The target is protein SEC13 homolog: MGVNSVSWAPATSPGSIVSSAPGPGSVGNRRFVTGGSDNVLKIWSFDPASQSYKQEGEPLTGHTDWVRDVAWSPTVLQKSYIASASQDKTVRIWTSDPSSNGQWDSKVLNFDAPVWRVSWSLSGNVLAVSGADNKVSLWKENLRGEWECVKSIEE

The starting binder is a nanobody (VHH): QVQLVESGGGLVQAGGSLRLSCAASGRTSSIKAMGWFRQAQGKEREFVATIIRSGGRTYYTNSVKGRFTISRDDATNTVYLQMNSLKPEDTAIYYCAALEIDTDILLYRDKLYDYWGQGTQVTVSS

This is the structural model for those sequences.
């Protein structure tokens, strides 16, 4: 009951490479995100010294009700993106870049009903969102970093 | 506004081939993907294939993989569906559809698509 969803970071995502010389063929430590009934997201990374996954940084806070779903974007570009869906009727889009020293910022998308699922397109440029309103909406980030609904369809 | 006109349908024996064409006109610069759906008598309209303008990536429903090929001619704003090894189960009205959003998800959902042609009948006899 505590953890409702887990999602792996892409193997070559920013922050997955621990070597000092990243490049083609580099293999970094695996990372994943969890979200659950404690209303937070947690980032986990593999620690080679202990041969176990350890929580990375502080929990990501902001949701005021259960996190129902999490999704780590498959894109391996400059930023890492995580989407979370919550019973609190919001989606949060969490971003982290190499200069942020492991910190995550979030942007909030408001909905009229609890949100249950989030899913990234294979390219990572579109987020699909669905929830209790029986609709699927598609969202894209514009050049100013703002998220816009570009399509909404009934299930 | 975009208009889509299909052609190339007809009657063919099982094992035969047909090539469908869909010509787009109007504000064609807004089109990001074009594809084909089909509807057999008494069934819901189902996805067949789509080609994405950016990069030319193609998507197919499982029952047509290896037999159908979708392609695009950007100079004429025309999309083709080459249908080989046709089966009686391929009998349907084939509809061309166009999409103004650059996405690679939900392509199988007819409600995603913004413009539709009138359809062309394909009949495959045994």
């Amino acid at each position: 009951m505590g953890v409702n969803s887990v999602s792996w970071a892409p193997a070559t995502s920013p922050g997955s490479i621990v070597s000092s010389a990243p490049g083609p063929g580099s293999v970094g430590n695996r990372r994943f995100v969890t979200g659950g009934s404690d209303n937070v997201l947690k980032i986990w990374s593999f620690d080679p010294a202990s041969q176990s996954y350890k929580q990375e940084g502080e929990p990501l806070t902001g949701h005021t009700d259960w996190v129902r779903d999490v999704a780590w974007s498959p894109t391996v570009l400059q930023k890492s993106y995580i989407a979370s869906a919550s019973q609190d009727k919001t989606v949060r889009i969490w971003t982290s870049d190499p200069s942020s020293n492991g910190q995550w910022d979030s942007k909030v998308l408001n909905f009229d009903a609890p949100v249950w699922r989030v899913s990234w397109s294979l390219s990572g440029n579109v987020l699909a969102v669905s929830g209790a309103d029986n609709k699927v909406s598609l969202w894209k980030e514009n050049l100013r970093g703002e998220w816009e609904c570009v399509k909404s369809i009934e299930e | 506004q975009v208009q889509l006109v299909e052609s190339g349908g007809g009657l063919v024996q099982a094992g035969g081939s047909l090539r469908l064409s869909c010509a787009a006109s109007g504000r064609t610069s807004s089109i990001k993907a074009m594809g084909w759906f089909r509807q057999a008598q008494g069934k819901e309209r189902e996805f067949v294939a789509t080609i994405i303008r950016s990069g030319g990536r193609t998507y197919y429903t499982n029952s047509v993989k290896g037999r159908f090929t979708i392609s695009r001619d950007d100079a004429t704003n025309t999309v083709y569906l080459q249908m080989n090894s046709l089966k009686p189960e391929d009998t349907a009205i084939y509809y061309c559809a166009a999409l103004e959003i650059d996405t690679d998800i939900l392509l199988y959902r007819d409600k995603l698509y913004d413009y539709w042609g009138q359809g062309t009948q394909v009949t495959v006899s045994s």

The site lies mostly on strands of the target. It offers a hydrophobic patch that includes V126, A128, V136, L138, V150 and I153, along with the charged residues K140, K151, E154 and E155 and a loop bearing S121, L122 and N125. The starting nanobody meets this surface through CDR3. Residues are numbered sequentially along each chain, without an antibody numbering scheme. All structures and binding effects described here come from computation, not measurement. Each mutant carries one or more swaps in the binder and is compared with the parent, the best design up to that point.

The first mutant combines I101->N with L112->F, and against the target it is predicted to perform far worse than the parent. In the parent, I101 rests on the target's V150 and K151, while L112 both leans on K151 and hydrogen bonds to it through its backbone. The mutant has no reliable modelled pose. A polar amide beside V150 and a bulkier ring beside K151 could each disturb the fit, and their effects cannot be separated here.

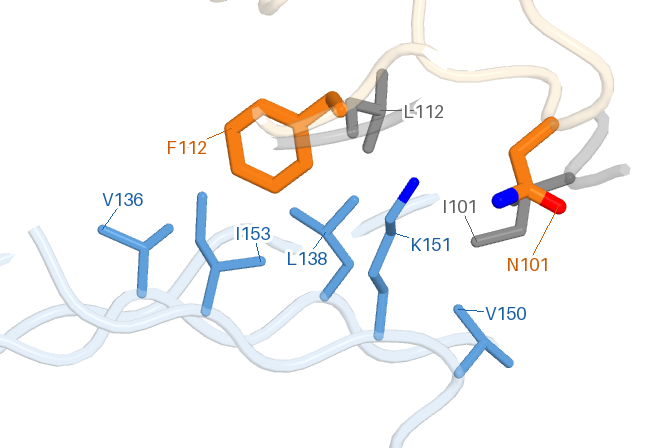
The binder's I101->N and L112->F near the target's L138, V150, K151 and I153, with old side chains gray, new ones orange and target residues blue. Here and below, any dashes link polar atoms that lie close in one sampled model; only those that persist from model to model count as bonds in the text.

Predicted binding after L106->Y and L112->Q is far worse than that of the parent. L106 normally lies against the target's L138, and L112 against K151. No dependable placement emerges for the mutant. Both swaps replace a leucine with a side chain bearing a polar tip, which may be costly to bury on this surface.

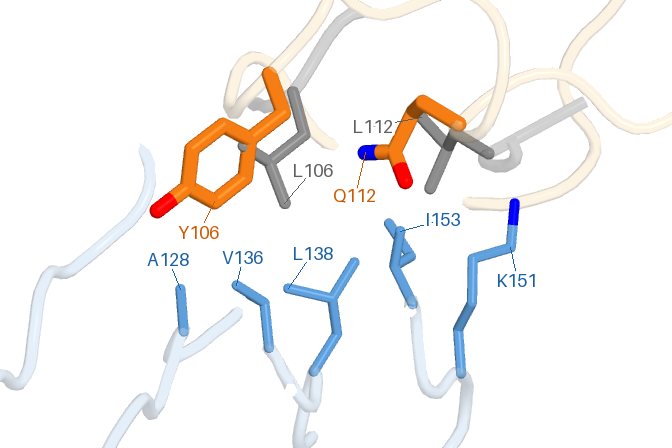
The binder's L106->Y and L112->Q near the target's V136, L138, K151 and I153.

R109->H together with K111->I makes for a far worse binder in the prediction. The parent's R109 touches the target's I153, hydrogen bonds to the backbone of E154 and forms a salt bridge with E155; K111 also lies on I153. The mutant's position on the target is uncertain. Histidine is shorter than arginine and mostly neutral, so a lost salt bridge is plausible, though the swap at 111 may matter as well.

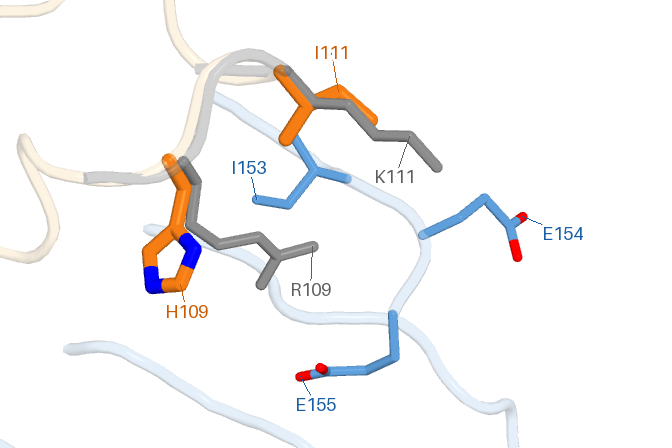
The binder's R109->H and K111->I, laid onto the parent's pose beside the target's I153, E154 and E155.

Carrying L106->V and K111->F, the nanobody is expected to bind far worse than the parent. Both side chains are hydrophobic, yet the model finds no convincing pose. Valine may be too short to reach the target's L138 as leucine does, and a rigid ring may fit I153 less well than the flexible stem of lysine.

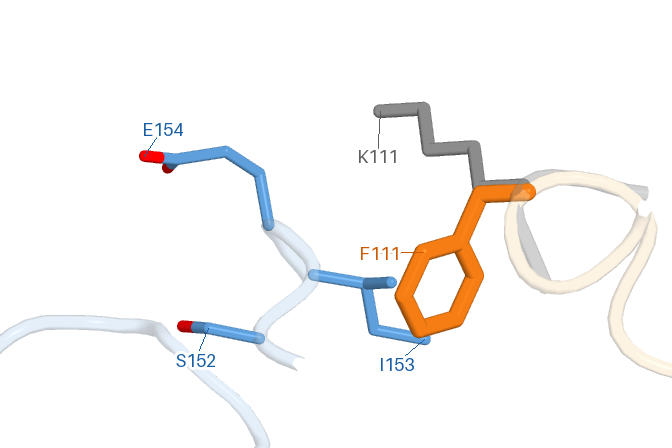
The binder's K111->F, laid onto the parent's pose beside the target's S152, I153 and E154.

I101->L with D110->R appears, by computation, to improve binding, and this mutant becomes the parent. L101 touches the same target residues as isoleucine did, V150 and K151, and position 110 makes no lasting contact before or after. The contacts therefore leave the gain unexplained. Leucine's different branching might help, as might the reversed charge at 110.

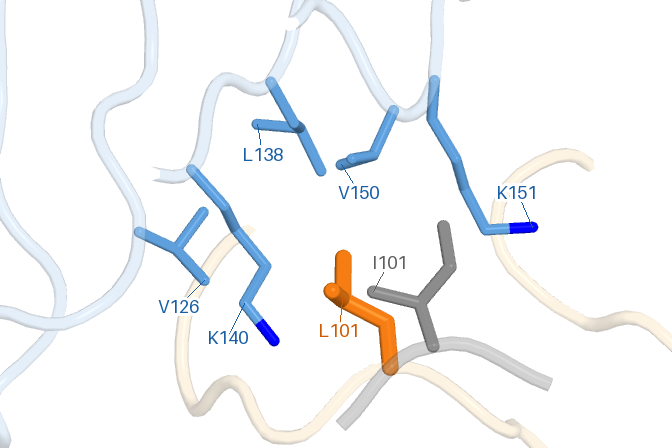
The binder's I101->L near the target's L138, K140, V150 and K151.

The form with D104->L and L112->F is predicted to perform far worse than this new parent. D104 sits against the target's S121 and L122 and hydrogen bonds to the backbone of L122, while L112 holds K151. The mutant cannot be placed with confidence. A leucine side chain cannot accept a hydrogen bond, so the swap at 104 may loosen the hold on the target's loop, but F112 could also contribute.

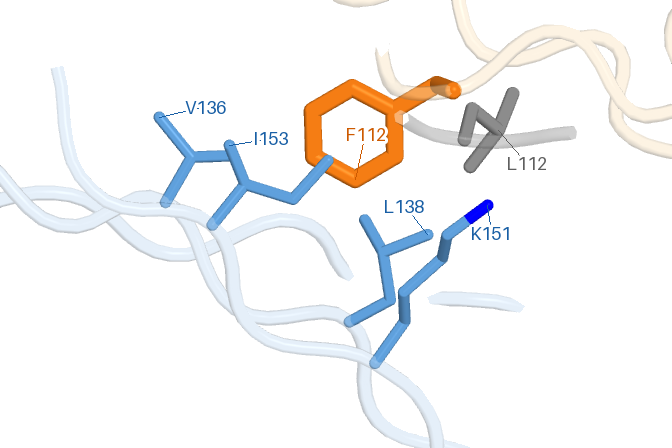
The binder's L112->F near the target's V136, L138, K151 and I153.

After A33->I and I105->L, modelled binding is better than that of the parent, and both swaps are carried forward. I105 touched the target's S121 and A128. L105 keeps these neighbours and also reaches W120, V126 and L138, while the binder's L101 gives up its contact with K151. Position 33, in CDR1, has no steady contact in either form. A fuller fit at 105 is the visible explanation, although an indirect effect of I33 cannot be excluded.

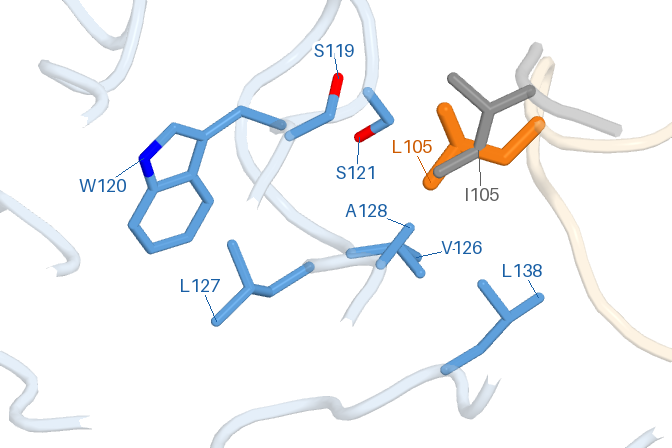
The binder's I105->L among the target's W120, S121, V126, A128 and L138.

L101->G with R109->Y makes for a far worse predicted binder. In the parent, L101 covers the target's L138, K140 and V150, and R109 engages E154 and E155. The mutant settles into no trustworthy pose. Glycine removes the packing side chain and tyrosine removes the positive charge, so the loop probably loses support in both places.

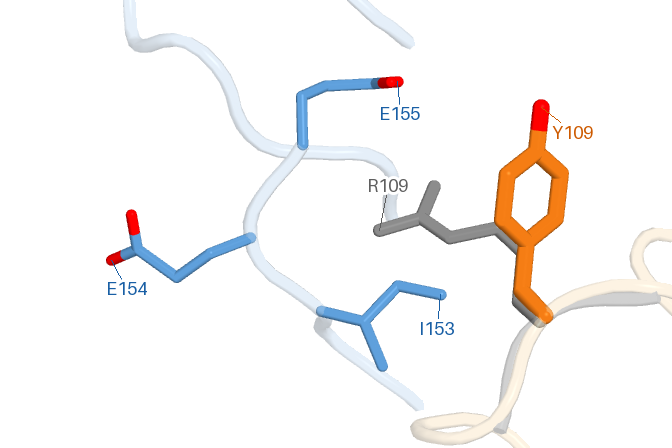
The binder's R109->Y, laid onto the parent's pose beside the target's I153, E154 and E155.

Carrying L105->Q alone, the nanobody is predicted to bind better than the parent, and it takes the parent's place. Glutamine gives up leucine's contacts with the target's W120, V126, A128 and L138, stays against S121, and forms a hydrogen bond to the backbone of S119. The inference is that satisfying a backbone polar group is worth more here than broad hydrophobic contact. Like leucine, and unlike the original isoleucine, glutamine is unbranched at its first side-chain carbon, which may also ease its entry.

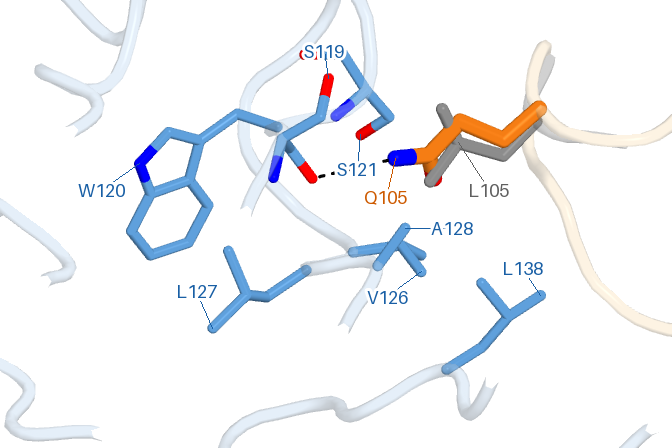
The binder's L105->Q among the target's S119, W120, S121, V126, A128 and L138.

Y59->F with L99->Y appears in the model to impair binding. Y59, in CDR2, only grazed the target's L122, and F59 makes no steady contact. Y99 presses on the target's K151, which leucine merely brushed, but the binder's L112 loses its packing against K151 and I153. The new ring may displace a more useful contact, though the swap at 59 could share the cost.

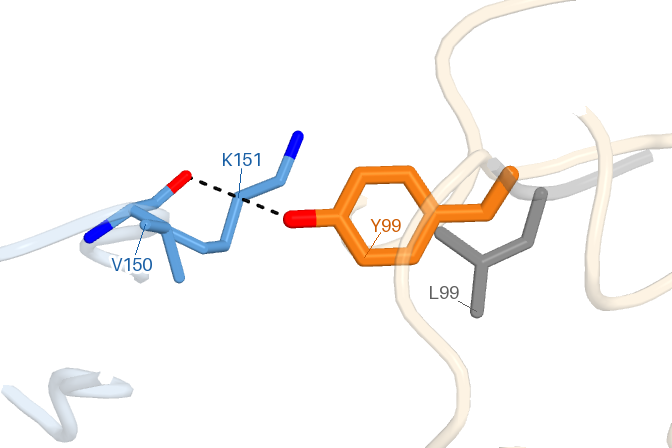
The binder's L99->Y beside the target's V150 and K151.

With L112->F as its only swap, the next mutant is predicted to perform worse than the parent. F112 retains the backbone hydrogen bond and the packing with the target's K151, but touches L138 in place of I153, which the binder's R109 now contacts. Leucine seems to fit between K151 and I153 better than a flat ring does. This penalty may have contributed to the earlier mutants containing F112.

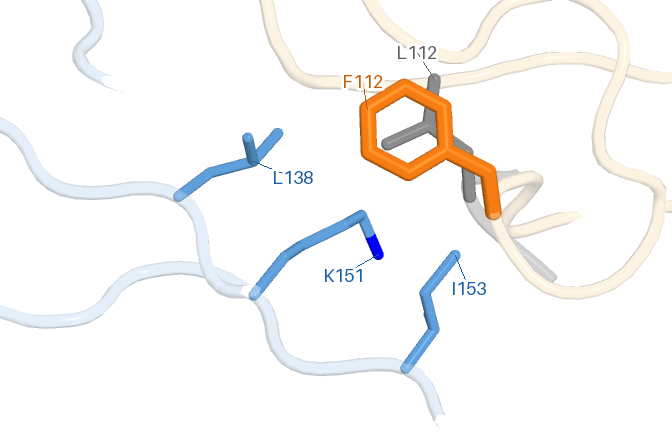
The binder's L112->F beside the target's L138, K151 and I153.

Computed binding after D114->E is worse than that of the parent. Both acids form a salt bridge with the target's K151, so the contacts do not account for the difference. Glutamate's extra methylene may give a poorer geometry or add flexibility that must be lost on binding.

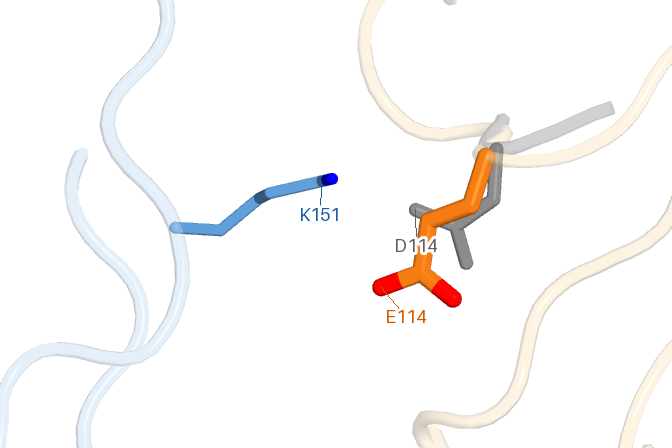
The binder's D114->E beside the target's K151.

D114->Y makes for a far worse binder in the model. The salt bridge with the target's K151 disappears, and tyrosine finds no steady partner. The binder's L112 also loses its packing and backbone hydrogen bond with K151, and the backbone of K111 bonds to that residue instead. This suggests that a short acid at 114 both pairs with the lysine and keeps the neighbouring stretch of CDR3 in register.

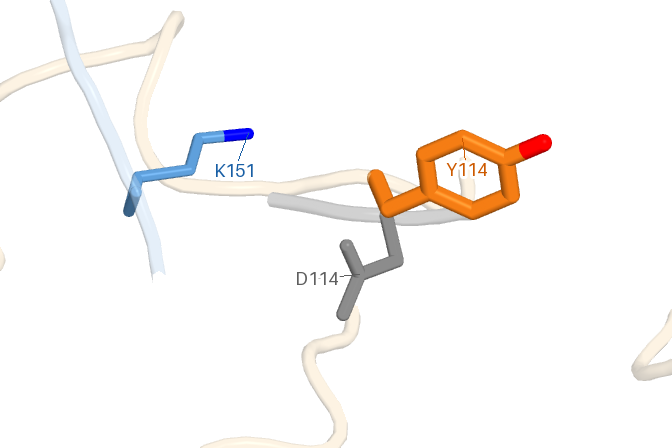
The binder's D114->Y beside the target's K151.

Carrying L101->F and L106->G, the nanobody is expected to bind far worse than the parent. F101 still meets the target's L138 and V150 but trades K140 for K151. Where L106 covered V136 and L138, glycine scarcely reaches V136. The whole pose moves: the binder's D102 loses its backbone hydrogen bond to N125, S54 replaces R57 against L122, D102 replaces D104 against S121, and L99 comes onto K151. Added bulk at 101 and a gap at 106 could each promote this shift.

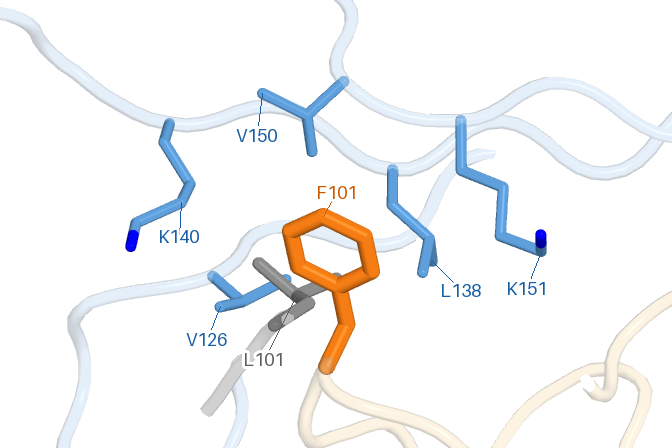
The binder's L101->F near the target's L138, K140, V150 and K151.

L101->P with L112->F appears, in the prediction, to impair binding severely. The parent's leucines cover the target's L138, K140 and V150 from position 101, and K151 and I153 from position 112; the mutant has no reliable pose. Since F112 alone costs less in the same parent, proline evidently adds to the damage, perhaps by constraining the backbone and shortening the side chain's reach.

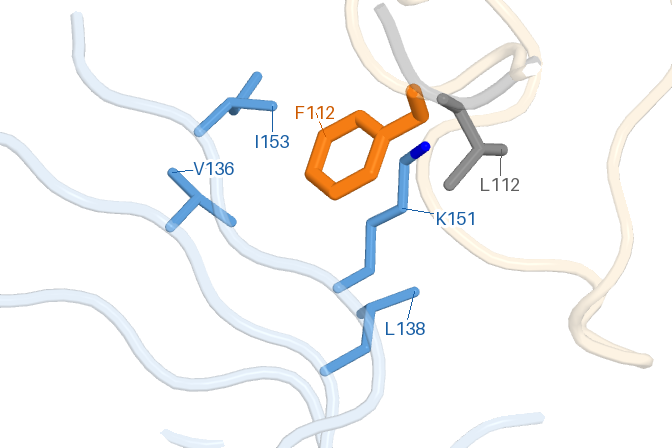
The binder's L112->F near the target's V136, L138, K151 and I153.

The best design overall carries A33->I, I101->L, I105->Q and D110->R. It is predicted to bind far better than the starting nanobody, and its interface is modelled with confidence.

Its sequence is: QVQLVESGGGLVQAGGSLRLSCAASGRTSSIKIMGWFRQAQGKEREFVATIIRSGGRTYYTNSVKGRFTISRDDATNTVYLQMNSLKPEDTAIYYCAALELDTDQLLYRRKLYDYWGQGTQVTVSS

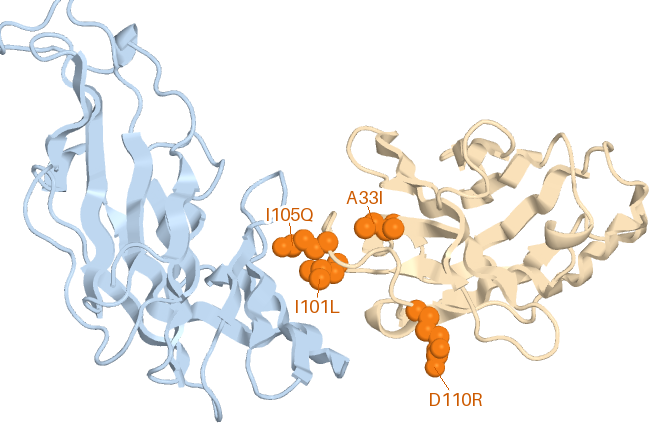
The final complex, with the target pale blue, the binder pale orange and the side chains that differ from the start shown as orange spheres.

For this target, the predictions favor a CDR3 that combines medium-sized aliphatic side chains with well-placed polar ones. The binder's leucines at 101, 106 and 112 cover the patch formed by the target's V136, L138, V150 and I153, with K111 also resting on I153. Glutamine is preferred at 105, where it bonds to the backbone of the target's S119. The binder's D102 and D104 hydrogen bond to the target's N125 and L122, supported by T103 on V126 and by R57 of CDR2 on L122. Charge pairs complete the interface, with the binder's R109 facing E155 and its D114 facing K151.

The clearest things to avoid, by these predictions, are phenylalanine at 112 and a longer acid or an aromatic ring at 114. Polar, aromatic, glycine or proline replacements at 101, smaller or aromatic ones at 106, tyrosine at 99 and departures from D104, R109 or K111 also look unfavorable, although that evidence comes only from paired swaps.